Q: What is the starting design, and how does it sit on its target?

A: The target is a RelE/ParE family toxin of a type II toxin-antitoxin system, from a Betaproteobacteria bacterium: MTRRVILRERAQNDLRSAFEWYESQRRGLGEAFLAAVGERLESIAAFPNANPVIWREMRRAIVSRFPYLVFYIPKAERIDVLAVLHHARNPADWPSR

The binder is a nanobody, numbered sequentially along its chain: QVQLQESGGGLVQAGGSLRLSCAASGNISSVKAMGWYRQAPGKERELVASITRDGSTNYADSVKGRFTISRDNAKNTVYLQMNSLKPEDTAVYYCAAGLLVLNNSDGSIDGAIDYWGQGTQVTVSS

Backbone model:
């Protein structure tokens, strides 16, 4: 029994931007990036509390093989993914909710 | 990038049929699901039908039994066969492609990246 994973608008835009950037670098690299994100989201759905809390209820997971972080909040009935950011981004750009 | 080209829209009498086509090109290996949405004047865009890469389909309740979505993998083309058309089906129909499909038990394309066609008008006259 796994909770639904909901990508909030910011996270959707983050993924689109990263996908397009990786594809501009090499055809197929964006597909590999989204596959790695998908694997992480499945892991998050299965073990929502396995990744460290970084602020209040928000947790942060690492995307395998790519320098990206998934920011999410596990809720009672769903998991909200707030953002997907390059790990070099300024922490001030991280989501607050 | 994924490019989507719709065709097959037009004017049809109630009770008639149309077949919409959506050809995908570009980074199509990344596409996990494709589908059709529609938007009538003054209404929000709604899912009509979707099909995943593995062939799973879903339909809006309002079109079940009348519309059939199918895919030709060799042509990277998705079709919407629309039968028994009603004036209420009048809308602009948009092809959409999702690159990441989550929670697809309800058949929606919950992809993180959605590409959209320009839309094709379907008008059903009484």
């Amino acid at each position: 029994m796994t909770r639904r994973v909901i990508l909030r608008e910011r996270a959707q835009n983050d993924l689109r931007s990263a996908f397009e950037w990786y594809e501009s670098q090499r055809r197929g690299l964006g597909e590999a990036f989204l596959a790695a994100v998908g694997e992480r989201l499945e892991s998050i759905a299965a073990f929502p509390n396995a990744n460290p809390v970084i602020w209040r209820e928000m947790r942060r997971a690492i995307v395998s093989r790519f320098p990206y972080l998934v920011f999410y909040i596990p809720k009672a009935e769903r998991i909200d993914v707030l953002a997907v950011l390059h790990h070099a981004r300024n922490p001030a750009d991280w989501p607050s909710r | 990038q994924v490019q989507l080209q719709e065709s097959g829209g037009g004017l049809v009498q109630a009770g008639g049929s149309l077949r919409l086509s959506c050809a995908a090109s570009g980074n199509i290996s990344s596409v996990k699901a494709m589908g059709w949405y529609r938007q009538a004047p003054g209404k929000e865009r709604e899912l009509v039908a979707s099909i995943t890469r593995d062939g799973s389909t879903n339909y809006a309740d309002s079109v079940k039994g009348r519309f059939t979505i199918s895919r030709d993998n060799a042509k990277n083309t998705v079709y919407l066969q629309m039968n028994s058309l009603k004036p209420e089906d009048t809308a602009v129909y948009y092809c959409a492609a999702g690159l990441l499909v989550l929670n697809n038990s309800d058949g929606s394309i919950d992809g993180a990246i959605d590409y959209w066609g320009q839309g094709t008008q379907v008008t059903v006259s009484s």

It has no reliably predicted placement on the toxin. All structures and binding effects here are computed, not measured.

Q: What does L99A do, in the binder's CDR3 loop?

A: It is expected to hurt. Alanine removes most of leucine's hydrophobic side chain, but neither version settles on the target, so no particular contact can be blamed.

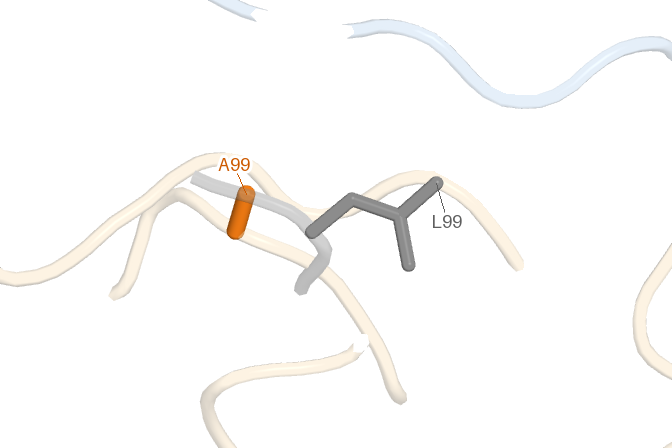
L99A, with no target residue near enough to draw; close-ups show old side chains in gray, new ones in orange and target residues in blue. The close-ups each come from a single predicted structure, whose polar contacts are dashed; the text counts only contacts that most of the models share.

Q: And I113E, further along CDR3?

A: The predicted effect is negative. A branched hydrocarbon becomes an acid, and the binding mode remains undefined.

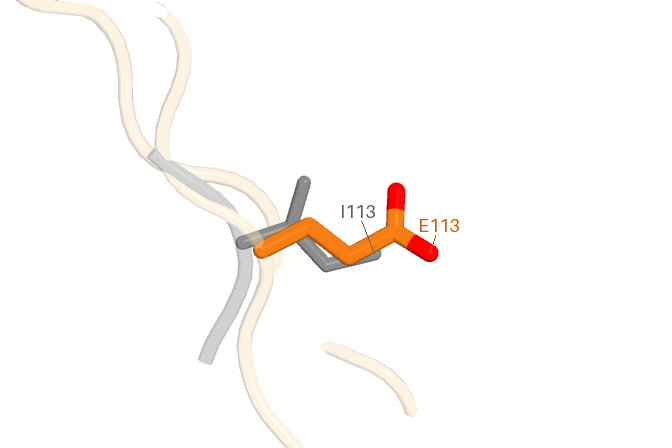
I113E, with no target residue within drawing range.

Q: What about N103K, also in CDR3?

A: It is predicted to be neutral. Replacing a small amide with a long, positive side chain leaves the placement uncertain, and Asn103 stays.

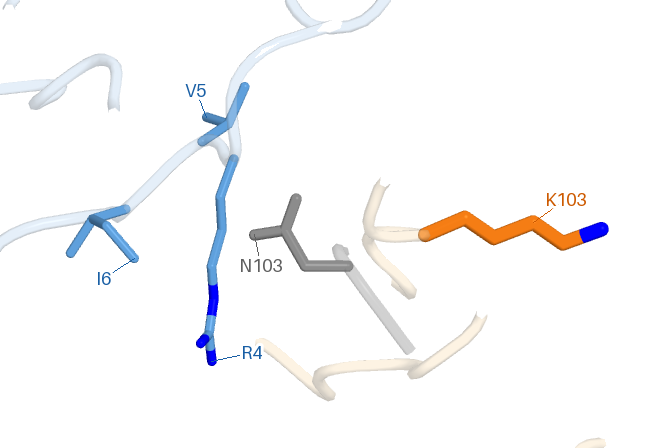
N103K with target Arg4, Val5 and Ile6.

Q: How does S30T+L99F fare?

A: The pair is predicted to be deleterious. It adds a methyl group in CDR1 and an aromatic ring in CDR3. With no dependable pose, neither mutation can be singled out.

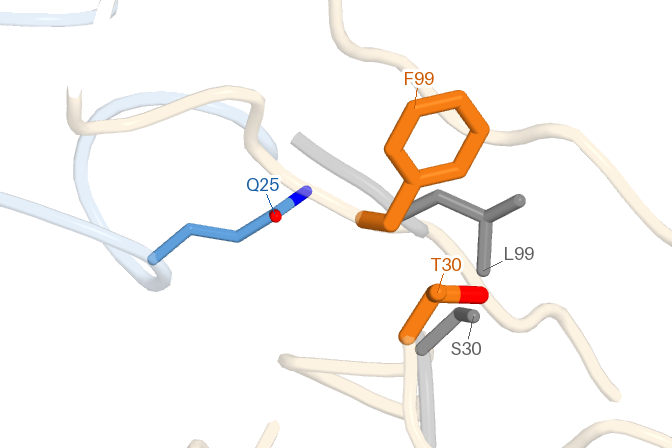
S30T+L99F with target Gln25.

Q: And L99V?

A: This is expected to hurt. Valine is hydrophobic but shorter and branched nearer the backbone. Leucine now outperforms three alternatives, though there are no trustworthy contacts to say why.

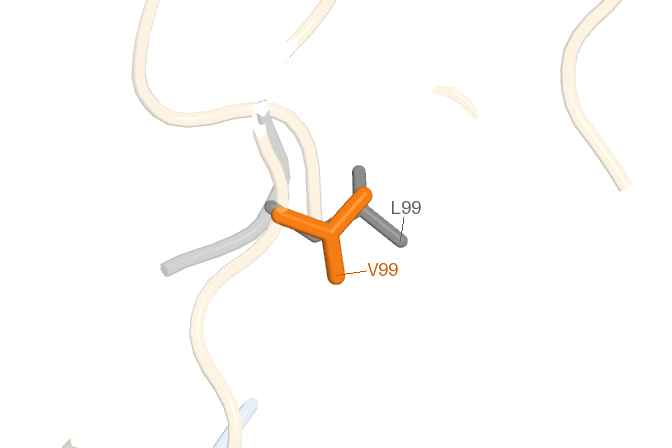
L99V, with no target residue close enough to show.

Q: What happens with I113R?

A: Its predicted effect is negative, and the nanobody still finds no definite site. Both charges fare worse than isoleucine, suggesting that this position prefers a nonpolar side chain.

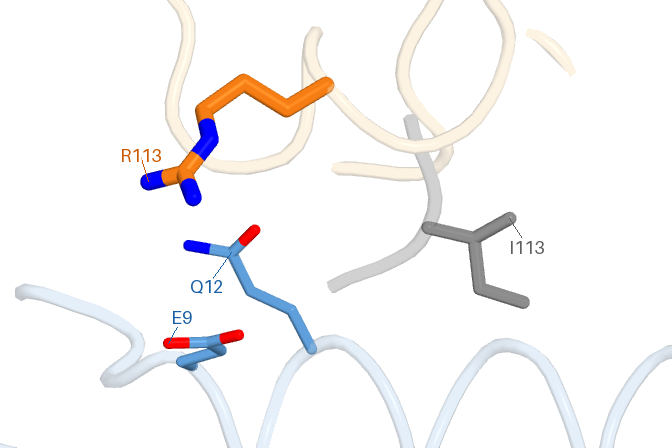
I113R with target Glu9 and Gln12.

Q: And N103W?

A: Tryptophan is predicted to be deleterious. Its bulky ring brings no settled interface, so the cause is unclear. The starting design remains the parent sequence.

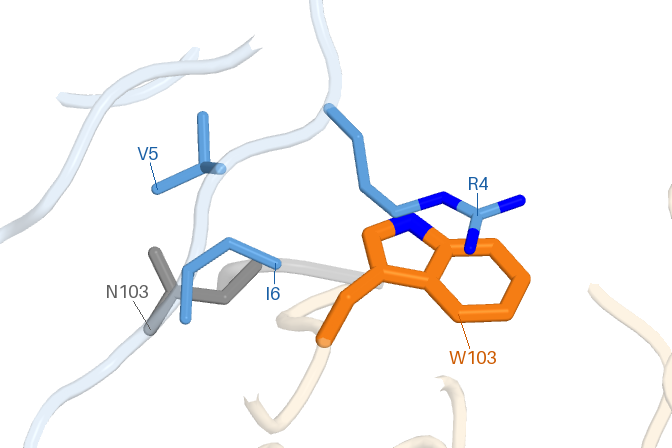
N103W with target Arg4, Val5 and Ile6.

Q: What does N104Y+I113L do?

A: It is expected to help greatly, and a well-defined pose emerges. Binder Tyr104, in CDR3, lies against target Thr2, Arg4 and Ala45 and hydrogen-bonds to the backbone of Val5, in a strand. Binder Leu113 rests on target Gln12, Leu15 and Arg16, along a helix.

Tyrosine offers a broad ring with a polar tip, while leucine can cover both Leu15 and the hydrocarbon parts of its polar neighbours. The two may anchor CDR3 at separate points, but they arrive together and share the credit. This becomes the parent sequence.

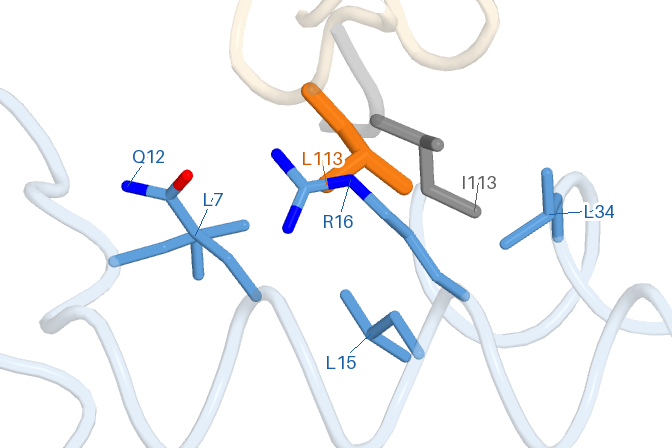
I113L with target Leu7, Gln12, Leu15, Arg16 and Leu34.

Q: What about G98S, at the base of CDR3?

A: The predicted effect is positive. Neither glycine nor serine touches the target consistently, yet two hydrogen bonds appear elsewhere: from the binder's Gln1 backbone to target Glu20, and from binder Asn103 to target Glu42. Serine is less flexible than glycine and may steady the loop. It joins the parent sequence.

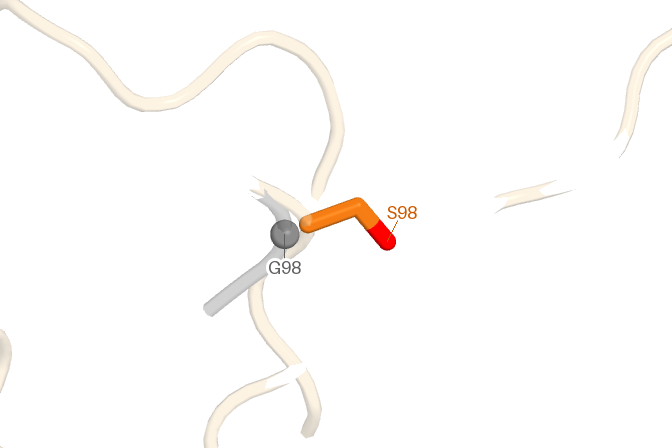
G98S, with no target residue near enough to draw.

Q: How does N103K fare in this background?

A: It is predicted to make no real difference. Binder Asn103 hydrogen-bonds to target Glu42 through both backbone and side chain. Lysine keeps only the backbone bond and forms no salt bridge, despite its complementary charge. The side-chain bond therefore looks dispensable. The parent sequence keeps Asn103.

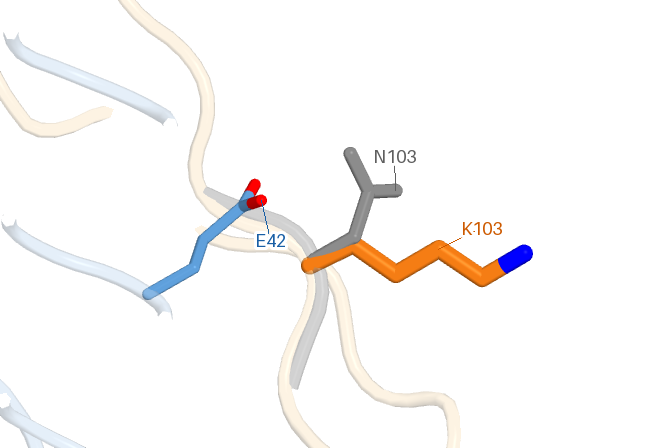
N103K with target Glu42.

Q: And S30N+Y104L?

A: This variant is expected to hurt badly, and the defined pose dissolves. In the parent sequence, binder Ser30 sits against target Phe19, while Tyr104 covers Thr2, Arg4 and Ala45 and bonds to Val5. Leucine has neither the flat ring nor the hydroxyl, a plausible cause, but the larger asparagine at position 30 could also contribute.

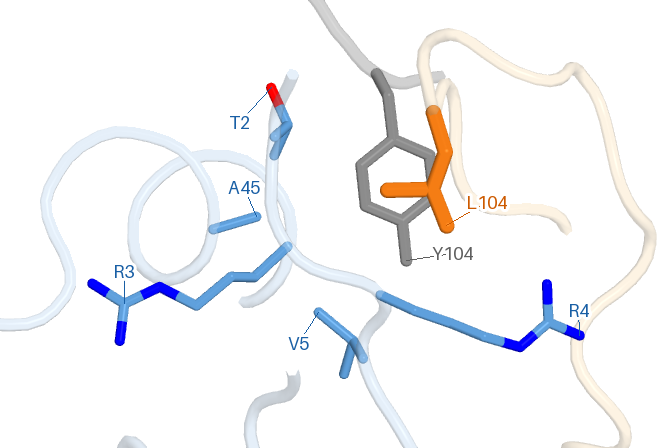
Y104L with target Thr2, Arg3, Arg4, Val5 and Ala45.

Q: What does S105R do in CDR3?

A: The predicted effect is strongly negative. Binder Ser105 hydrogen-bonds to target Thr2, whereas arginine finds no lasting partner. Binder Leu102 also loses its packing against target Gly38 and Glu42, and the Gln1 bond to Glu20 goes. A long cation may fit poorly beside the target's arginine-rich N-terminus, displacing the loop.

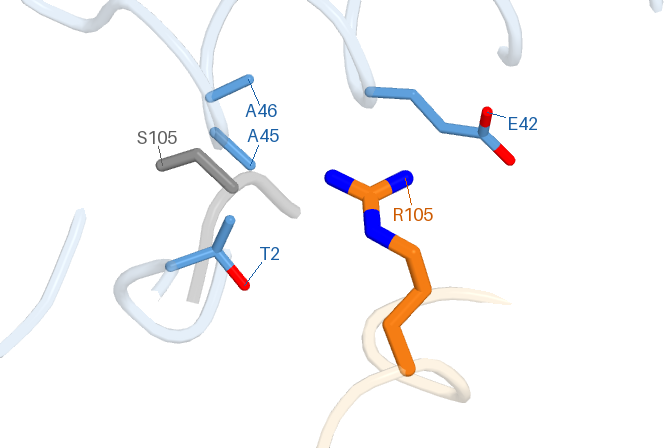
S105R with target Thr2, Glu42, Ala45 and Ala46.

Q: What about D114F, near the end of CDR3?

A: It is predicted to be beneficial. Binder Asp114 hydrogen-bonds through its backbone to target Arg16. Phe114 keeps that bond and adds another backbone bond to Gln12, which the backbone of binder Ala112 now also reaches. Meanwhile, Leu113 loses its packing on Arg16.

The ring itself makes no evident contact, so the gain may come from seating the binder's main chain better against the helix. Phe114 enters the parent sequence.

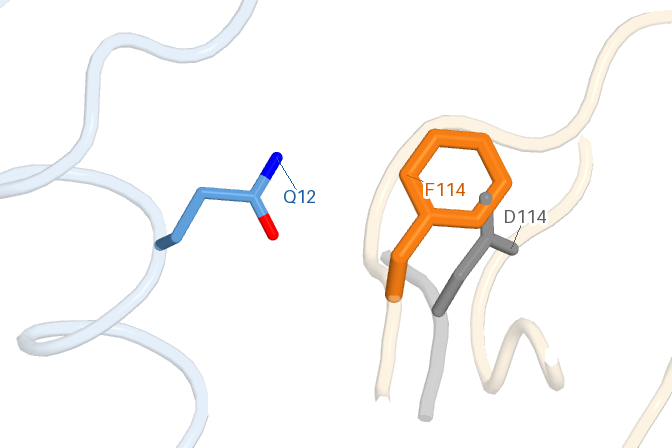
D114F with target Gln12.

Q: And D106W, in the middle of CDR3?

A: Tryptophan here is predicted to be highly deleterious. Binder Asp106 forms a salt bridge with target Arg4, and the uncharged ring replaces it with no stable contact. Binder Leu102 and Asn103 also lose hold of target Glu42. The charge pair probably helps position this whole stretch, although the added bulk may matter too.

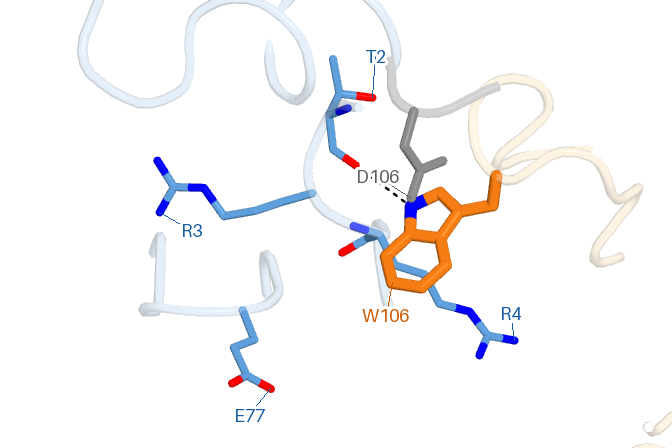
D106W with target Thr2, Arg3, Arg4 and Glu77.

Q: How does L100I+L113I, both in CDR3, turn out?

A: It is expected to hurt considerably. Binder Leu100 only grazes target Leu34, Val37, Gly38 and Leu41, and Ile100 does pack against Leu34. However, Leu113's contacts with target Gln12, Leu15 and Leu34 give way to Ile113 merely brushing Leu7 and Gln12.

Binder Phe114 gains packing on Leu15 and Arg16, but three binder contacts disappear: Gln1 with Glu20, Ser30 with Phe19, and the Asp110 salt bridge to Arg4. Isoleucine's branching near the backbone may suit position 113 poorly, consistent with the unsettled starting design, but this pair cannot isolate that effect.

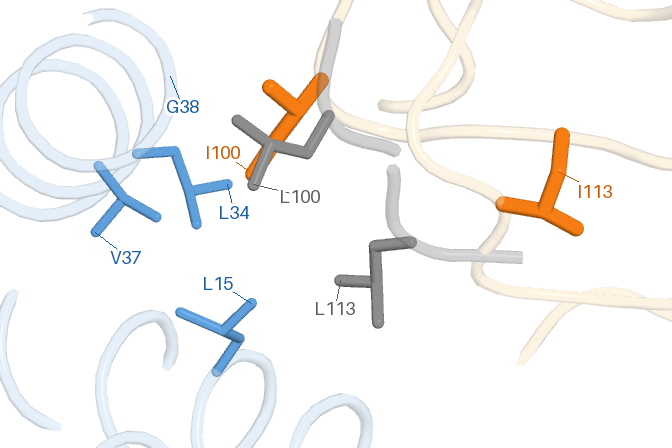
L100I+L113I with target Leu15, Leu34, Val37 and Gly38.

Q: What does Y104F do?

A: Its predicted effect is sharply negative. The ring still packs, now on target Thr2, Val5 and Ala45, but the Arg4 contact and the hydrogen bond to Val5's backbone are gone. Binder Asn103, Ser105 and Ala112 each lose a hydrogen bond too, to target Glu42, Thr2 and Gln12 respectively. Only a hydroxyl has been removed, so that group probably holds the ring, and the loop around it, in register.

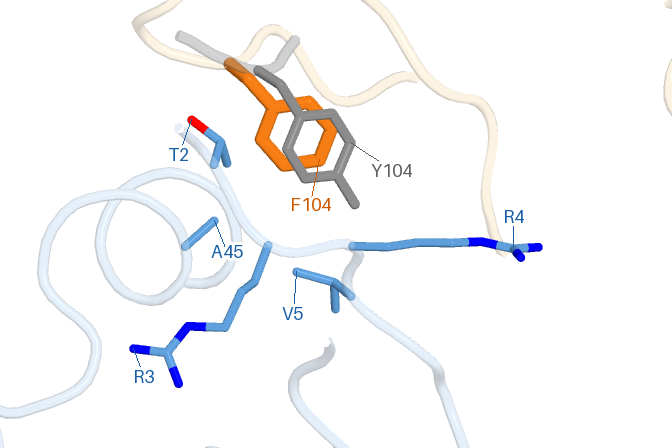
Y104F with target Thr2, Arg3, Arg4, Val5 and Ala45.

Q: Which design is best overall?

A: The one carrying G98S+N104Y+I113L+D114F: QVQLQESGGGLVQAGGSLRLSCAASGNISSVKAMGWYRQAPGKERELVASITRDGSTNYADSVKGRFTISRDNAKNTVYLQMNSLKPEDTAVYYCAASLLVLNYSDGSIDGALFYWGQGTQVTVSS

It is predicted to bind far better than the start, with a confidently modelled interface formed mostly by CDR3.

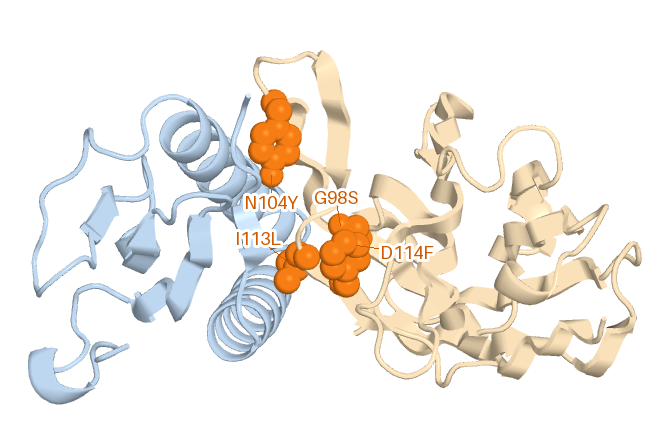
The final complex, with the target pale blue, the binder pale orange and side chains that differ from the start as orange spheres.

Q: What does this target want from a binder?

A: The predictions favor a loop spanning the toxin's N-terminal segment and two helices. At the N-terminus, they favor tyrosine at binder position 104, with its hydroxyl reaching Val5's backbone, a small polar residue at 105 for Thr2, and aspartate at 106 for Arg4. Binder Asp110 and Ser108 also engage that arginine.

On the helices, the modelled interface relies on nonpolar packing. Binder Leu113 covers target Gln12, Leu15 and Leu34, Leu99 meets Phe19 and Leu34, and Leu102 lies against Gly38, Leu41 and Glu42. Binder Ser30 adds contacts with Phe19 and Glu31, and Tyr115 with Arg16. Backbone hydrogen bonds from binder positions 103, 112 and 114 complete the fit, with Ser98 and Phe114 apparently helping indirectly.

The predictions argue against removing Tyr104's hydroxyl, putting arginine at 105 or trading Asp106 for a bulky ring. More tentatively, they disfavor replacing Leu99, tryptophan at 103, and charged or beta-branched side chains at 113.